# Fitting a helical minibinder to a DsbA-like protein

The surface covered by the binder combined a hydrophobic patch, a glycine-rich loop with exposed backbone, and a rim of charged side chains. It belonged to the DSBA-like thioredoxin domain protein of Mycobacteroides abscessus, the target of this 75-residue minibinder. All structures and binding effects described here were inferred by computation, not observed in experiments.

Target sequence: MGGAGDVAAGITVFLDFQCPFCQRFEAQYGEDITTYVTEGRLQVTYRPVSFLDRISASGDYSSRAAAALFLIDKAGATDAVILGFIGEMFRRQPVEGVGNLTNLQISEIAAGAGVTGDVLREISSLQVNEVDRQRTAGNEQQLTDHGLGGVPGVIDNSGEMIDPSDSGWLSRLVGAR

Starting binder sequence: QELRKRYEKYFRYNANNVMEMLEERKEEGYSDEELDRLLERLLEVAMIQYEKKVPEDILEEMREEFRERYRKLLQ

The predicted pose of the binder on its target:
């Protein structure tokens, strides 16, 4: 039983990179999530969805942002780089009524988070493909299967919904002192 | 599981966020016109998630609940 007291708490977060409610979720909890992950007290899985594609001018911003994360993950980026990318994507989410980030801007965010190599070029010229669409569709299905109504959606490792409006949920989950 | 009960929790979370954002912008000095535009944008974002999951009559009830809360904020 040597690892029982050392097992990290875990959550899965469903989000849409175009969603202002997800931006507020990241603003409220993102720093603490990063701290707990870095300290080894929390494991987090992000599952981007693309519900809001149709409200972007190109018709695909949520999908493009998700696909960039998929490329970063495929390239073997560390947890710290991935968390930094997600946080900065939401910090740079356009103000209400302003357009979406371009692929070049997304690639700049990735570079600033620590992404290197050919994947930066892939992001800057990204076109959403069928595999990307299947991944976000699968994430949307998981969200629905867990009984979540939409994004931001949070579940614990047992698949139970977490209410992010209860501001103390994260510290209670990890037992922070 | 009843459809309304399933989505009521997340409807409340999104509604609280809409109201917080509007209150923050009002404190920052946004005009009523700017707040109206923000409200409609945020309602659009919130409702897209429910369109395929919730019957239209229930969705309209949800929209009107948001607008009623907004009218109270402006009073």
């Amino acid at each position: 039983m040597g690892g029982a007291g050392d097992v990290a708490a875990g959550i899965t977060v469903f989000l849409d990179f175009q969603c202002p409610f997800c931006q507020r979720f990241e603003a409220q909890y993102g720093e603490d999530i990063t701290t707990y992950v870095t300290e080894g007290r929390l494991q987090v899985t992000y599952r981007p969805v693309s519900f809001l594609d149709r409200i972007s001018a190109s018709g695909d911003y949520s999908s493009r942002a998700a696909a960039a994360l998929f490329l970063i993950d495929k390239a073997g980026a560390t947890d710290a780089v991935i968390l930094g990318f997600i946080g900065e994507m939401f910090r740079r989410q356009p103000v209400e009524g302003v357009g979406n980030l371009t692929n070049l801007q997304i690639s700049e965010i990735a570079a600033g988070a620590g992404v290197t190599g050919d994947v930066l070029r892939e992001i800057s010229s990204l076109q959403v493909n069928e595999v990307d669409r299947q991944r976000t569709a699968g994430n949307e299905q998981q969200l629905t299967d867990h009984g979540l109504g939409g994004v931001p959606g949070v579940i614990d490792n047992s698949g139970e919904m977490i209410d992010p409006s209860d501001s103390g949920w994260l510290s209670r989950l990890v037992g922070a002192r | 599981q009843e459809l309304r009960k399933r989505y009521e929790k997340y409807f409340r979370y999104n509604a609280n966020n809409v109201m917080e954002m509007l209150e923050e912008r009002k404190e920052e000095g946004y005009s009523d016109e700017e707040l109206d535009r923000l409200l409609e944008r945020l309602l659009e974002v919130a409702m897209i998630q429910y369109e395929k999951k919730v019957p239209e009559d229930i969705l309209e009830e949800m929209r009107e609940e948001f607008r009623e809360r907004y009218r109270k904020l402006l009073q």

Binder helices 1 and 2 formed the starting interface. They met the target's hydrophobic Pro20, Phe21, Phe51, Leu52 and Ile55, its loop from Gly147 to Pro152, and its charged Arg24, Arg54, Glu96 and Asp163. Each round introduced mutations into the best design so far, and these were carried forward only if the prediction improved.

## Round 1: p.Arg25Ala + p.Glu44Leu

Binder Arg25, in helix 1, formed a salt bridge with target Glu96, while Glu44, in helix 2, lay against target Ile55. The double mutant was predicted to roughly match the starting design, which was retained. Leu44 still touched target Ile55, but Ala25 made no lasting contact, suggesting that the salt bridge was dispensable.

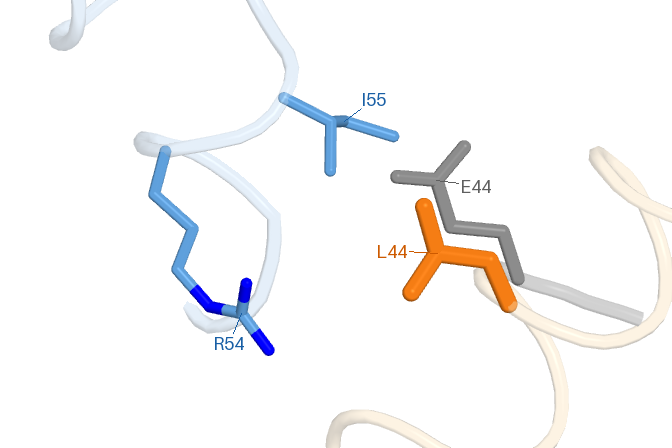
Position 44 of the binder (p.Glu44Leu) beside target Arg54 and Ile55, with the old side chain gray, the new one orange and target residues blue, as in all close-ups. The close-ups each come from a single predicted structure, whose polar contacts are dashed; the text follows the consensus of the predictions, so the two can differ.

## Round 2: p.Ala46Arg + p.Glu51Tyr

In binder helix 2, Ala46 touched target Phe21 and Glu51 paired with target Arg54. This variant was predicted to be a worse binder than the best design so far and was discarded. Arg46 kept the ring contact and hydrogen-bonded to the target's Val151 backbone, but Tyr51 made no persistent contact, and binder Asn14 lost target Phe21. Crowding by arginine or the missing salt bridge could have been responsible.

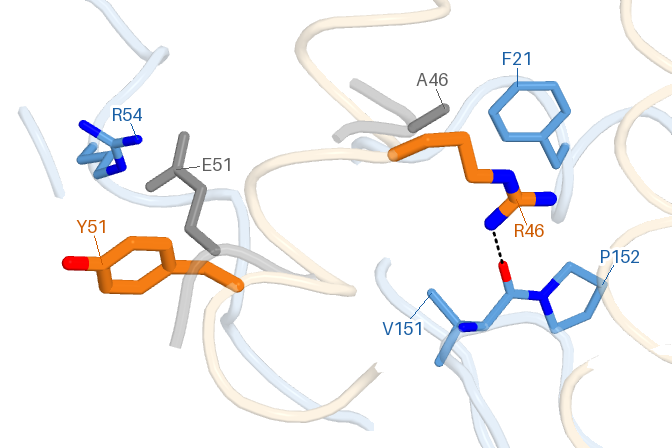
The mutations p.Ala46Arg + p.Glu51Tyr with target Phe21, Arg54, Val151 and Pro152.

## Round 3: p.Asn17Asp

Binder Asn17, in helix 1, touched target Phe21 and hydrogen-bonded to target Arg24. Predicted binding stayed about level, and the mutation was not adopted. Asp17 kept the ring contact but, despite its negative charge, formed no salt bridge with target Arg24. That arginine already had acidic partners in binder Glu20 and Glu24, perhaps leaving little to gain.

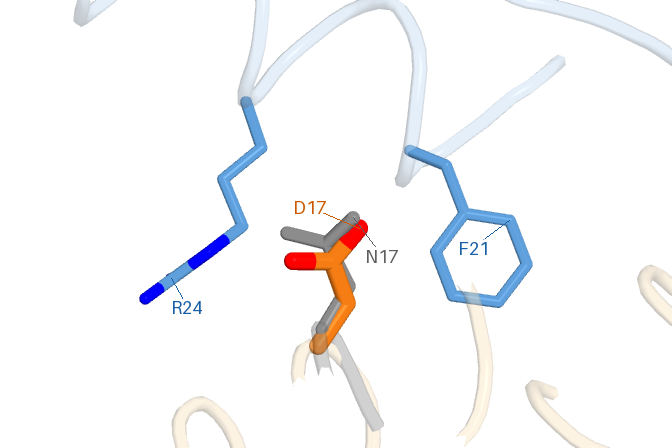
The mutation p.Asn17Asp near target Phe21 and Arg24.

## Round 4: p.Glu24Met + p.Arg41Lys + p.Glu51Asp

Binder Glu24 and Glu51 formed salt bridges with target Arg24 and Arg54, respectively, and binder Arg41 grazed target Gln18 and Ile55. For binding to the target, the set was predicted to be detrimental, and it was dropped. Uncharged Met24 and the shorter Asp51 only brushed their arginines, while Lys41 lightly met the target's Glu96 loop. Losing both salt bridges was a plausible cause.

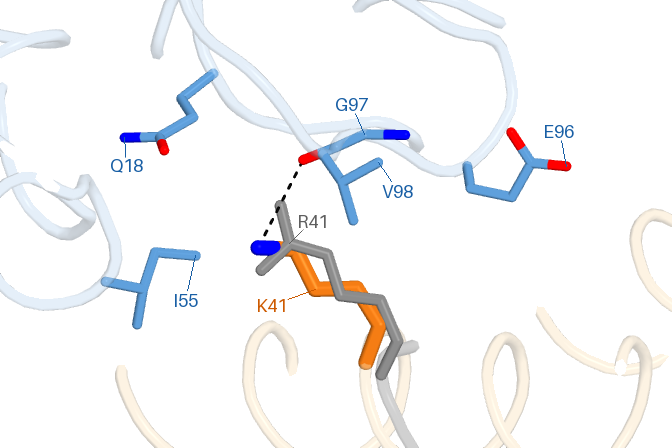
The mutation p.Arg41Lys among target Gln18, Ile55, Glu96, Gly97 and Val98.

## Round 5: p.Arg41Tyr + p.Lys53Asp

Both helix 2 residues had marginal contacts, Arg41 with target Gln18 and Ile55, and Lys53 with target Phe51, Thr144 and the glycine-rich loop. The computed result for binding was a gain over the best design so far, and both mutations were kept. Tyr41 rested against target Glu96 and Gly97, hydrogen-bonding to the latter's backbone, whereas Asp53 merely skimmed target Thr144. The ring seemed the likelier contributor, though it was not tested alone.

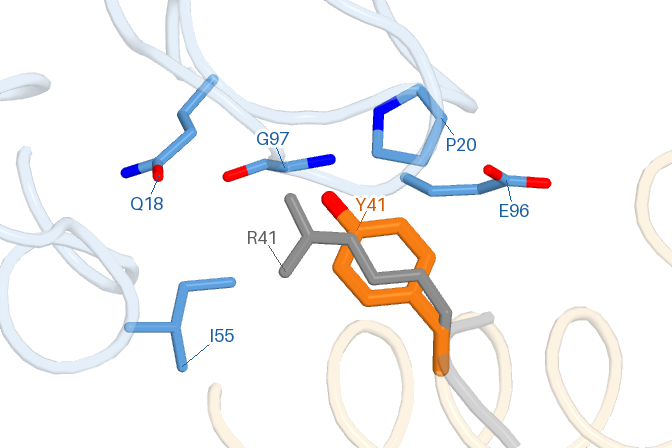
The mutation p.Arg41Tyr with target Pro20, Ile55, Glu96 and Gly97.

## Round 6: p.Tyr10His + p.Asp53Lys

Binder Tyr10, in helix 1, leaned on target Leu148, and Asp53 scarcely reached target Thr144. The pair was predicted to outperform the best design so far and was carried forward, restoring the original lysine. His10 lay along target Gly149 to Val151 and hydrogen-bonded to the backbone of Gly150 and Val151, while Lys53 bonded to that of target Gly149. Glycines leave the main chain accessible, which probably suited these polar side chains.

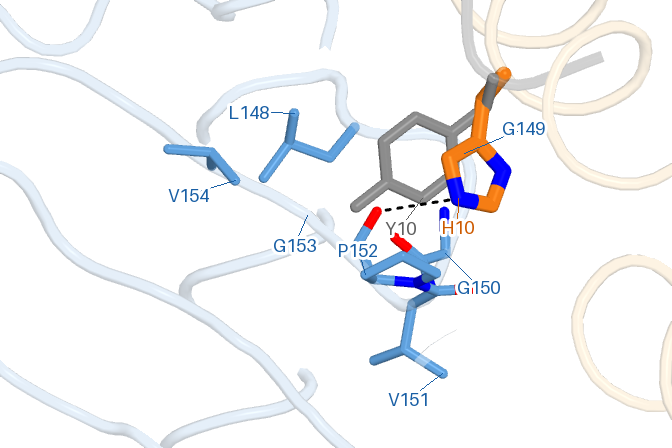
The mutation p.Tyr10His along the target segment from Leu148 to Val154.

## Round 7: p.Arg6Glu + p.Glu51Gln

Binder Arg6, in helix 1, grazed target Gly147 and Met161, and Glu51 paired with target Arg54. The variant was modelled to be about as good a binder as the best design so far and was set aside. Glu6 had no stable contact, while Gln51 hydrogen-bonded to target Arg54. A polar partner of sufficient reach may therefore have been enough at position 51, even without a charge.

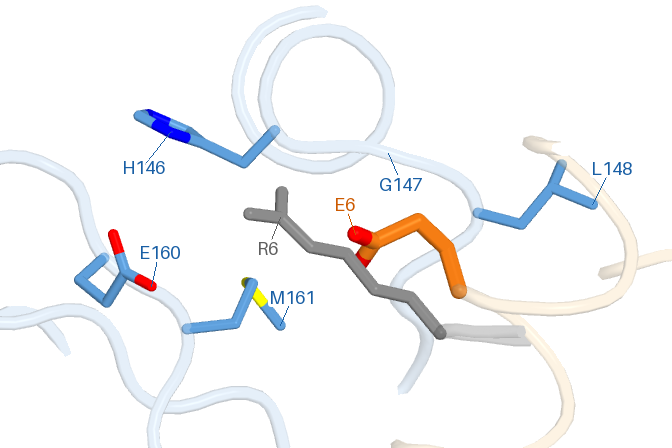
The mutation p.Arg6Glu near target His146, Gly147, Glu160 and Met161.

## Round 8: p.Arg6Tyr + p.Tyr41Glu + p.Leu42Gln

Binder Arg6 lightly touched target Gly147 and Met161, Tyr41 covered target Ile55, Glu96 and Gly97, and Leu42 met target Pro20. Predicted binding fell sharply, and the set was rejected. Tyr6 hydrogen-bonded along the target backbone from Gly147 to Gly149, but Glu41 hardly touched the target, and Gln42 placed a polar amide against target Pro20. Lost hydrophobic packing in helix 2, possibly compounded by repulsion from target Glu96, may have outweighed the new bonds.

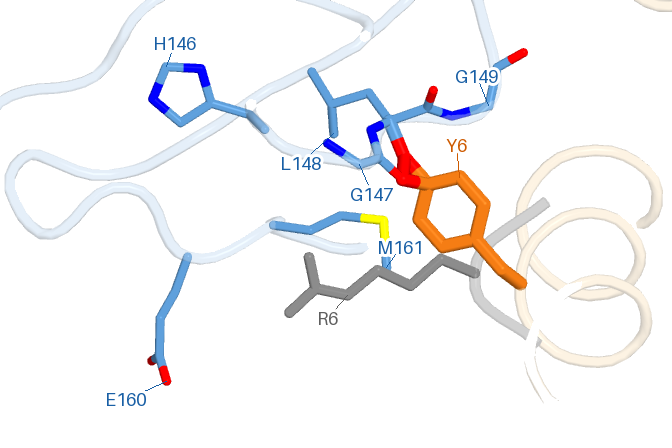
The mutation p.Arg6Tyr beside target Gly147, Leu148, Gly149 and Met161.

## Round 9: p.Tyr7Asn + p.Met21Glu + p.Glu44Phe

Binder Tyr7 contacted target Leu148 and Gly149, Met21 contacted target Pro20 and Arg24, and Glu44 touched target Ile55 while pairing with Arg54. The combination was predicted to harm binding and was not kept. Asn7 bonded to the target's Gly149 backbone and Glu21 paired with target Arg24, while Phe44 retained only target Ile55. The new polar links apparently did not repay the lost packing and salt bridge, and binder His10 also loosened its hold on the loop.

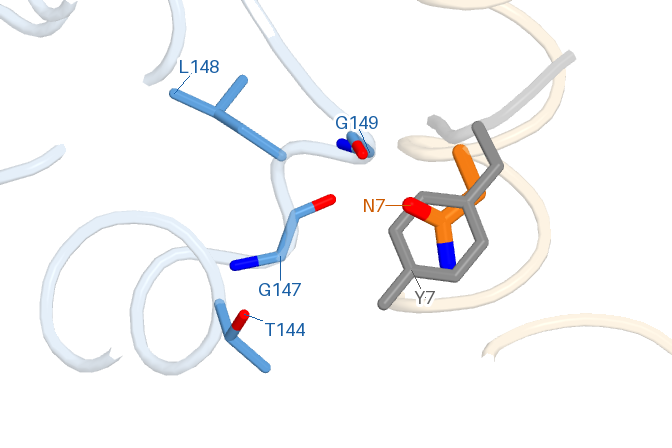
The mutation p.Tyr7Asn with target Thr144, Gly147, Leu148 and Gly149.

## Round 10: p.Met21Leu + p.Leu42Met

Binder Met21 lay against target Pro20 and Arg24, and Leu42 also met target Pro20. The computed result was a loss of binding relative to the best design so far, which stood unchanged. Leu21 only brushed target Arg24, while Met42 reached both target Pro20 and Phe21. Since both replacements were hydrophobic, shape probably mattered, although the contacts did not reveal which was at fault.

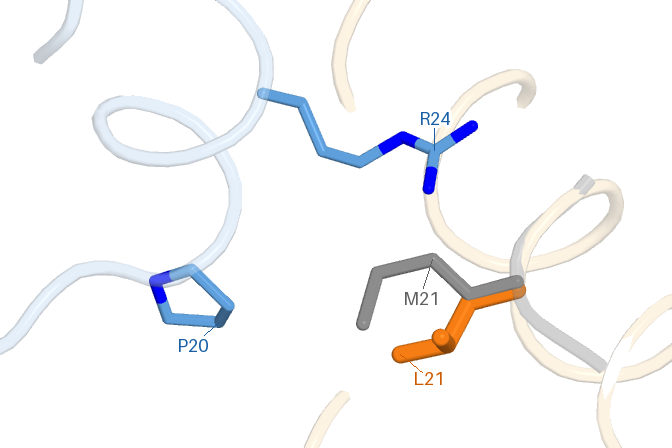
The mutation p.Met21Leu next to target Pro20 and Arg24.

## Round 11: p.Phe66Met

Binder Phe66, in helix 3, had no lasting contact with the target. The mutant was predicted to surpass the best design so far and replaced it. Met66 also stayed clear of the target, but binder Asn14 gained a hydrogen bond to the target's Val151 backbone. Repacking within the binder might have adjusted helix 1, though no direct contact explained the gain.

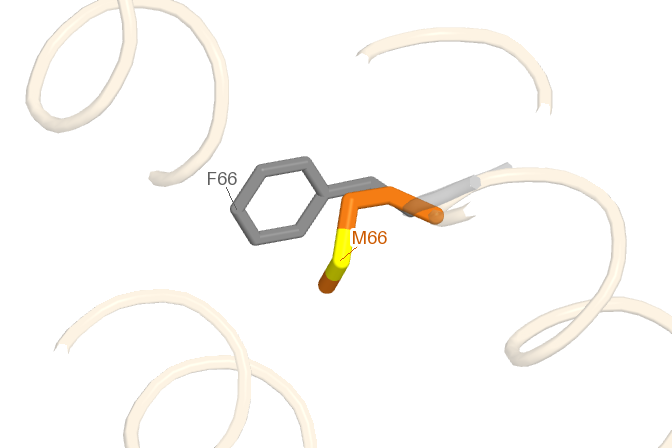
The mutation p.Phe66Met, with no target residue close enough to be drawn.

## Round 12: p.Asn14Tyr + p.Asn17Gln + p.Tyr50Leu

Binder Asn14 and Asn17 both touched target Phe21 and hydrogen-bonded to the target's Val151 backbone and Arg24, respectively. Binder Tyr50, in helix 2, rested on target Gly149. This variant was predicted to be a better binder than the best design so far, and all three mutations were retained. Tyr14 preserved the earlier interactions and added packing against target Val151, Gln17 kept the bond to target Arg24, and Leu50 still met target Gly149. Tyrosine may have filled the space more fully, but its share was not isolated.

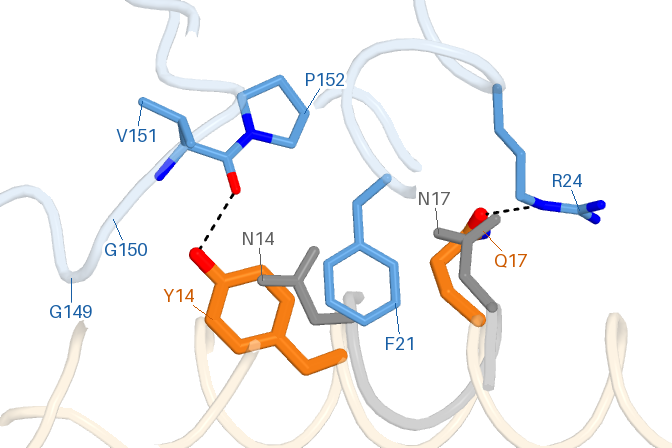
The mutations p.Asn14Tyr + p.Asn17Gln with target Phe21, Arg24, Val151 and Pro152.

## Round 13: p.Ala46Gly + p.Gln49Lys

In binder helix 2, Ala46 touched target Phe21, while Gln49 lay against target Phe51 and Gly150 and hydrogen-bonded to the Val151 backbone. Predicted binding dropped steeply, and the pair was discarded. Gly46 nearly lost the ring, and Lys49 traded the backbone bond for one to target Thr144. Glycine tends to destabilize helices, and lysine cannot accept a hydrogen bond as an amide can, so either might have contributed.

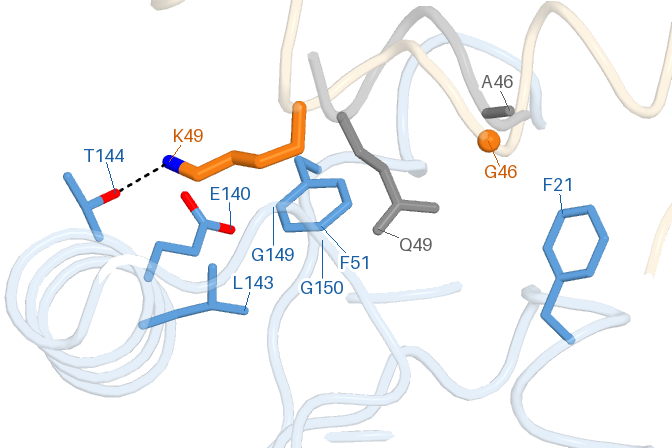
The mutations p.Ala46Gly + p.Gln49Lys with target Phe21, Phe51, Thr144 and Gly150.

## Round 14: p.Gln49Asn

Binder Gln49 again began with its contacts to target Phe51, Gly150 and the Val151 backbone. For binding to the target, the mutation was predicted to be roughly neutral, and glutamine stayed. The shorter Asn49 lost target Phe51 but kept Gly150 and the backbone bond. Together with round 13, this suggested that the amide mattered more than side-chain length.

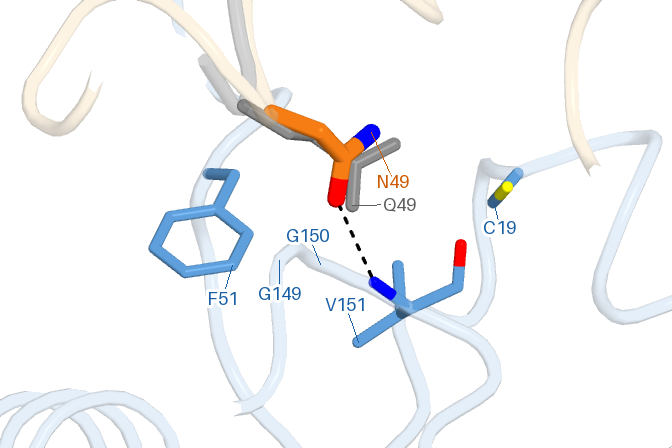
The mutation p.Gln49Asn among target Phe51, Gly150 and Val151.

## Round 15: p.Leu42Gln + p.Val45Pro

Binder Leu42 and Val45, a turn apart in helix 2, both covered target Pro20 and Phe21, and Val45 also reached target Leu52. The computed result was a large loss of binding relative to the best design so far, and neither mutation was kept. Both new residues lost target Phe21, although Gln42 hydrogen-bonded to target Arg24. Proline probably distorted the helix, and glutamine, also present in round 8, seemed ill-suited to this nonpolar patch.

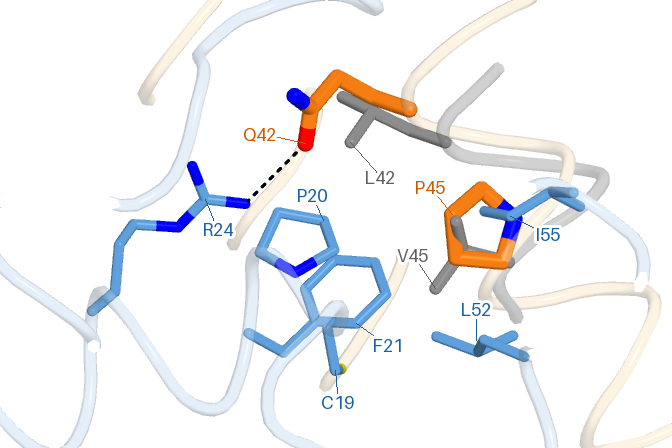
The mutations p.Leu42Gln + p.Val45Pro facing target Pro20, Phe21, Arg24 and Leu52.

## Round 16: p.His10Lys + p.Arg25Gly + p.Gln49Asn

Binder His10 now touched target Leu148 and bonded to the Gly149 backbone, Arg25 paired with target Glu96, and Gln49 held target Phe51, Gly150 and Val151. The triple mutant was predicted to roughly equal the best design so far and was not adopted. Lys10 bonded to the backbone of target Gly150 and Pro152, Gly25 lost the salt bridge, and Asn49 behaved as before. Lysine apparently could replace histidine as a donor to this loop.

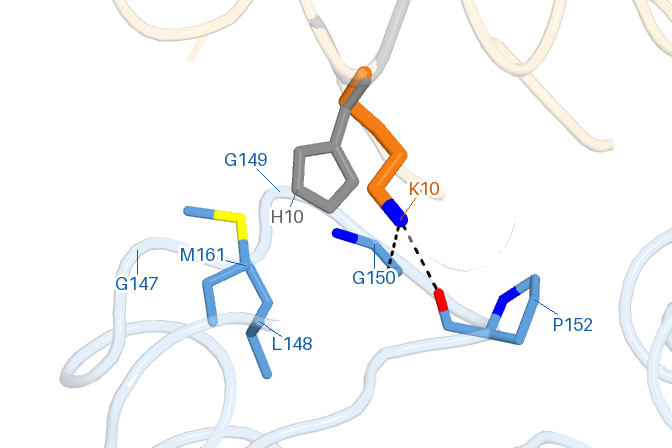
The mutation p.His10Lys along target Leu148, Gly149, Gly150 and Pro152.

## Round 17: p.Val18Ala + p.Met21Ala

In binder helix 1, Val18 touched target Phe21, and Met21 touched target Phe21 and Arg24. The variant was predicted to bind better than the best design so far and took its place. Ala18 only grazed the ring and Ala21 kept just target Arg24, while binder Leu3, Tyr7 and Lys53 gained contacts with target Gly147 or Leu148. Small, helix-favoring alanines may have let the binder settle against the loop, though neither was tested alone.

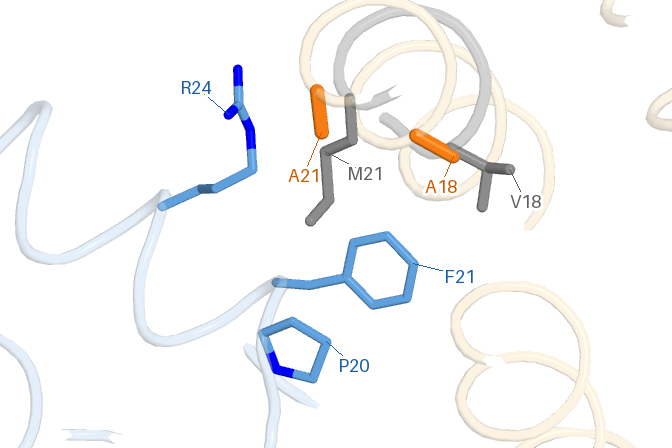
The mutations p.Val18Ala + p.Met21Ala near target Pro20, Phe21 and Arg24.

## Round 18: p.Glu8Lys + p.Arg25Ala

In binder helix 1, Glu8 had no persistent target contact, and Arg25 now only skimmed target Val95. Predicted binding was essentially unchanged, and the pair was left out. Neither Lys8 nor Ala25 engaged the target, consistent with both positions being peripheral.

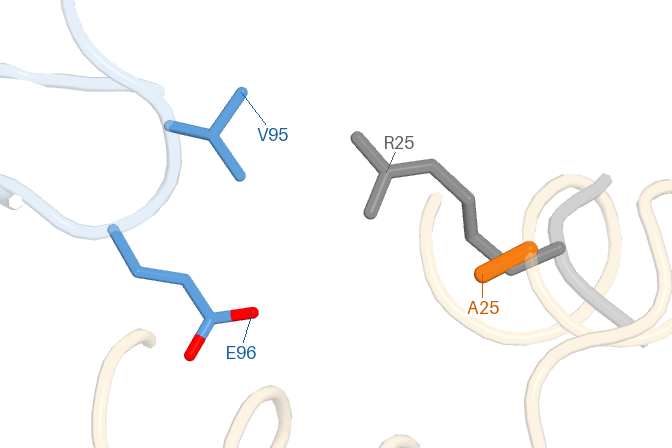
The mutation p.Arg25Ala near target Val95 and Glu96.

## The resulting design

The best design overall came from round 17. It carried p.Tyr10His + p.Asn14Tyr + p.Asn17Gln + p.Val18Ala + p.Met21Ala + p.Arg41Tyr + p.Tyr50Leu + p.Phe66Met and was predicted to bind far better than the starting design, with a confidently modelled interface.

Final binder sequence: QELRKRYEKHFRYYANQAMEALEERKEEGYSDEELDRLLEYLLEVAMIQLEKKVPEDILEEMREEMRERYRKLLQ

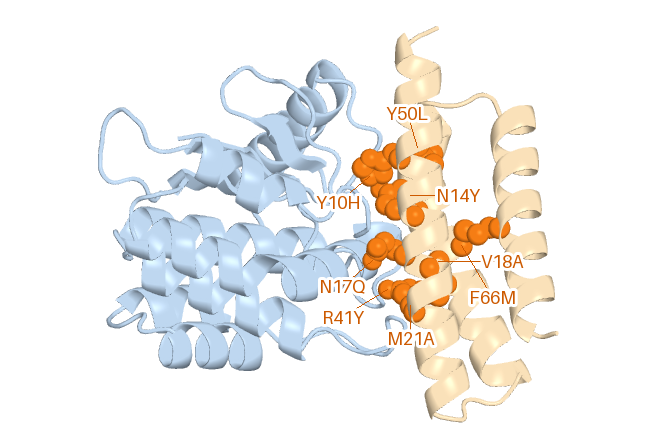
The whole final complex, with the target pale blue, the binder pale orange and side chains that differ from the start shown as orange spheres.

## What this target wants from a binder

Over the target's Pro20, Phe21, Leu52 and Ile55, the predictions favored nonpolar packing from binder Leu42, Val45 and Ile48, flanked by tyrosines at 14 and 41. Alanine suited binder positions 18, 21 and 46, and methionine helped at position 66, away from the interface.

Along the target's glycine-rich loop, they favored side chains that hydrogen-bond to backbone: histidine or lysine at binder position 10, tyrosine at 14, an amide at 49 and lysine at 53. At the rim, the favored design met target Arg24 with binder Gln17, Glu20 and Glu24, and target Arg54 with Glu51, where glutamine also appeared tolerable. Binder Arg25 seemed unnecessary.

The predictions disfavored variants with glutamate at binder position 41, glutamine at 42, proline at 45, glycine or arginine at 46, lysine at 49, or tyrosine or aspartate at 51, although each was tested only alongside other mutations. In these models, extra hydrogen bonds did not rescue designs that gave up packing on the hydrophobic patch.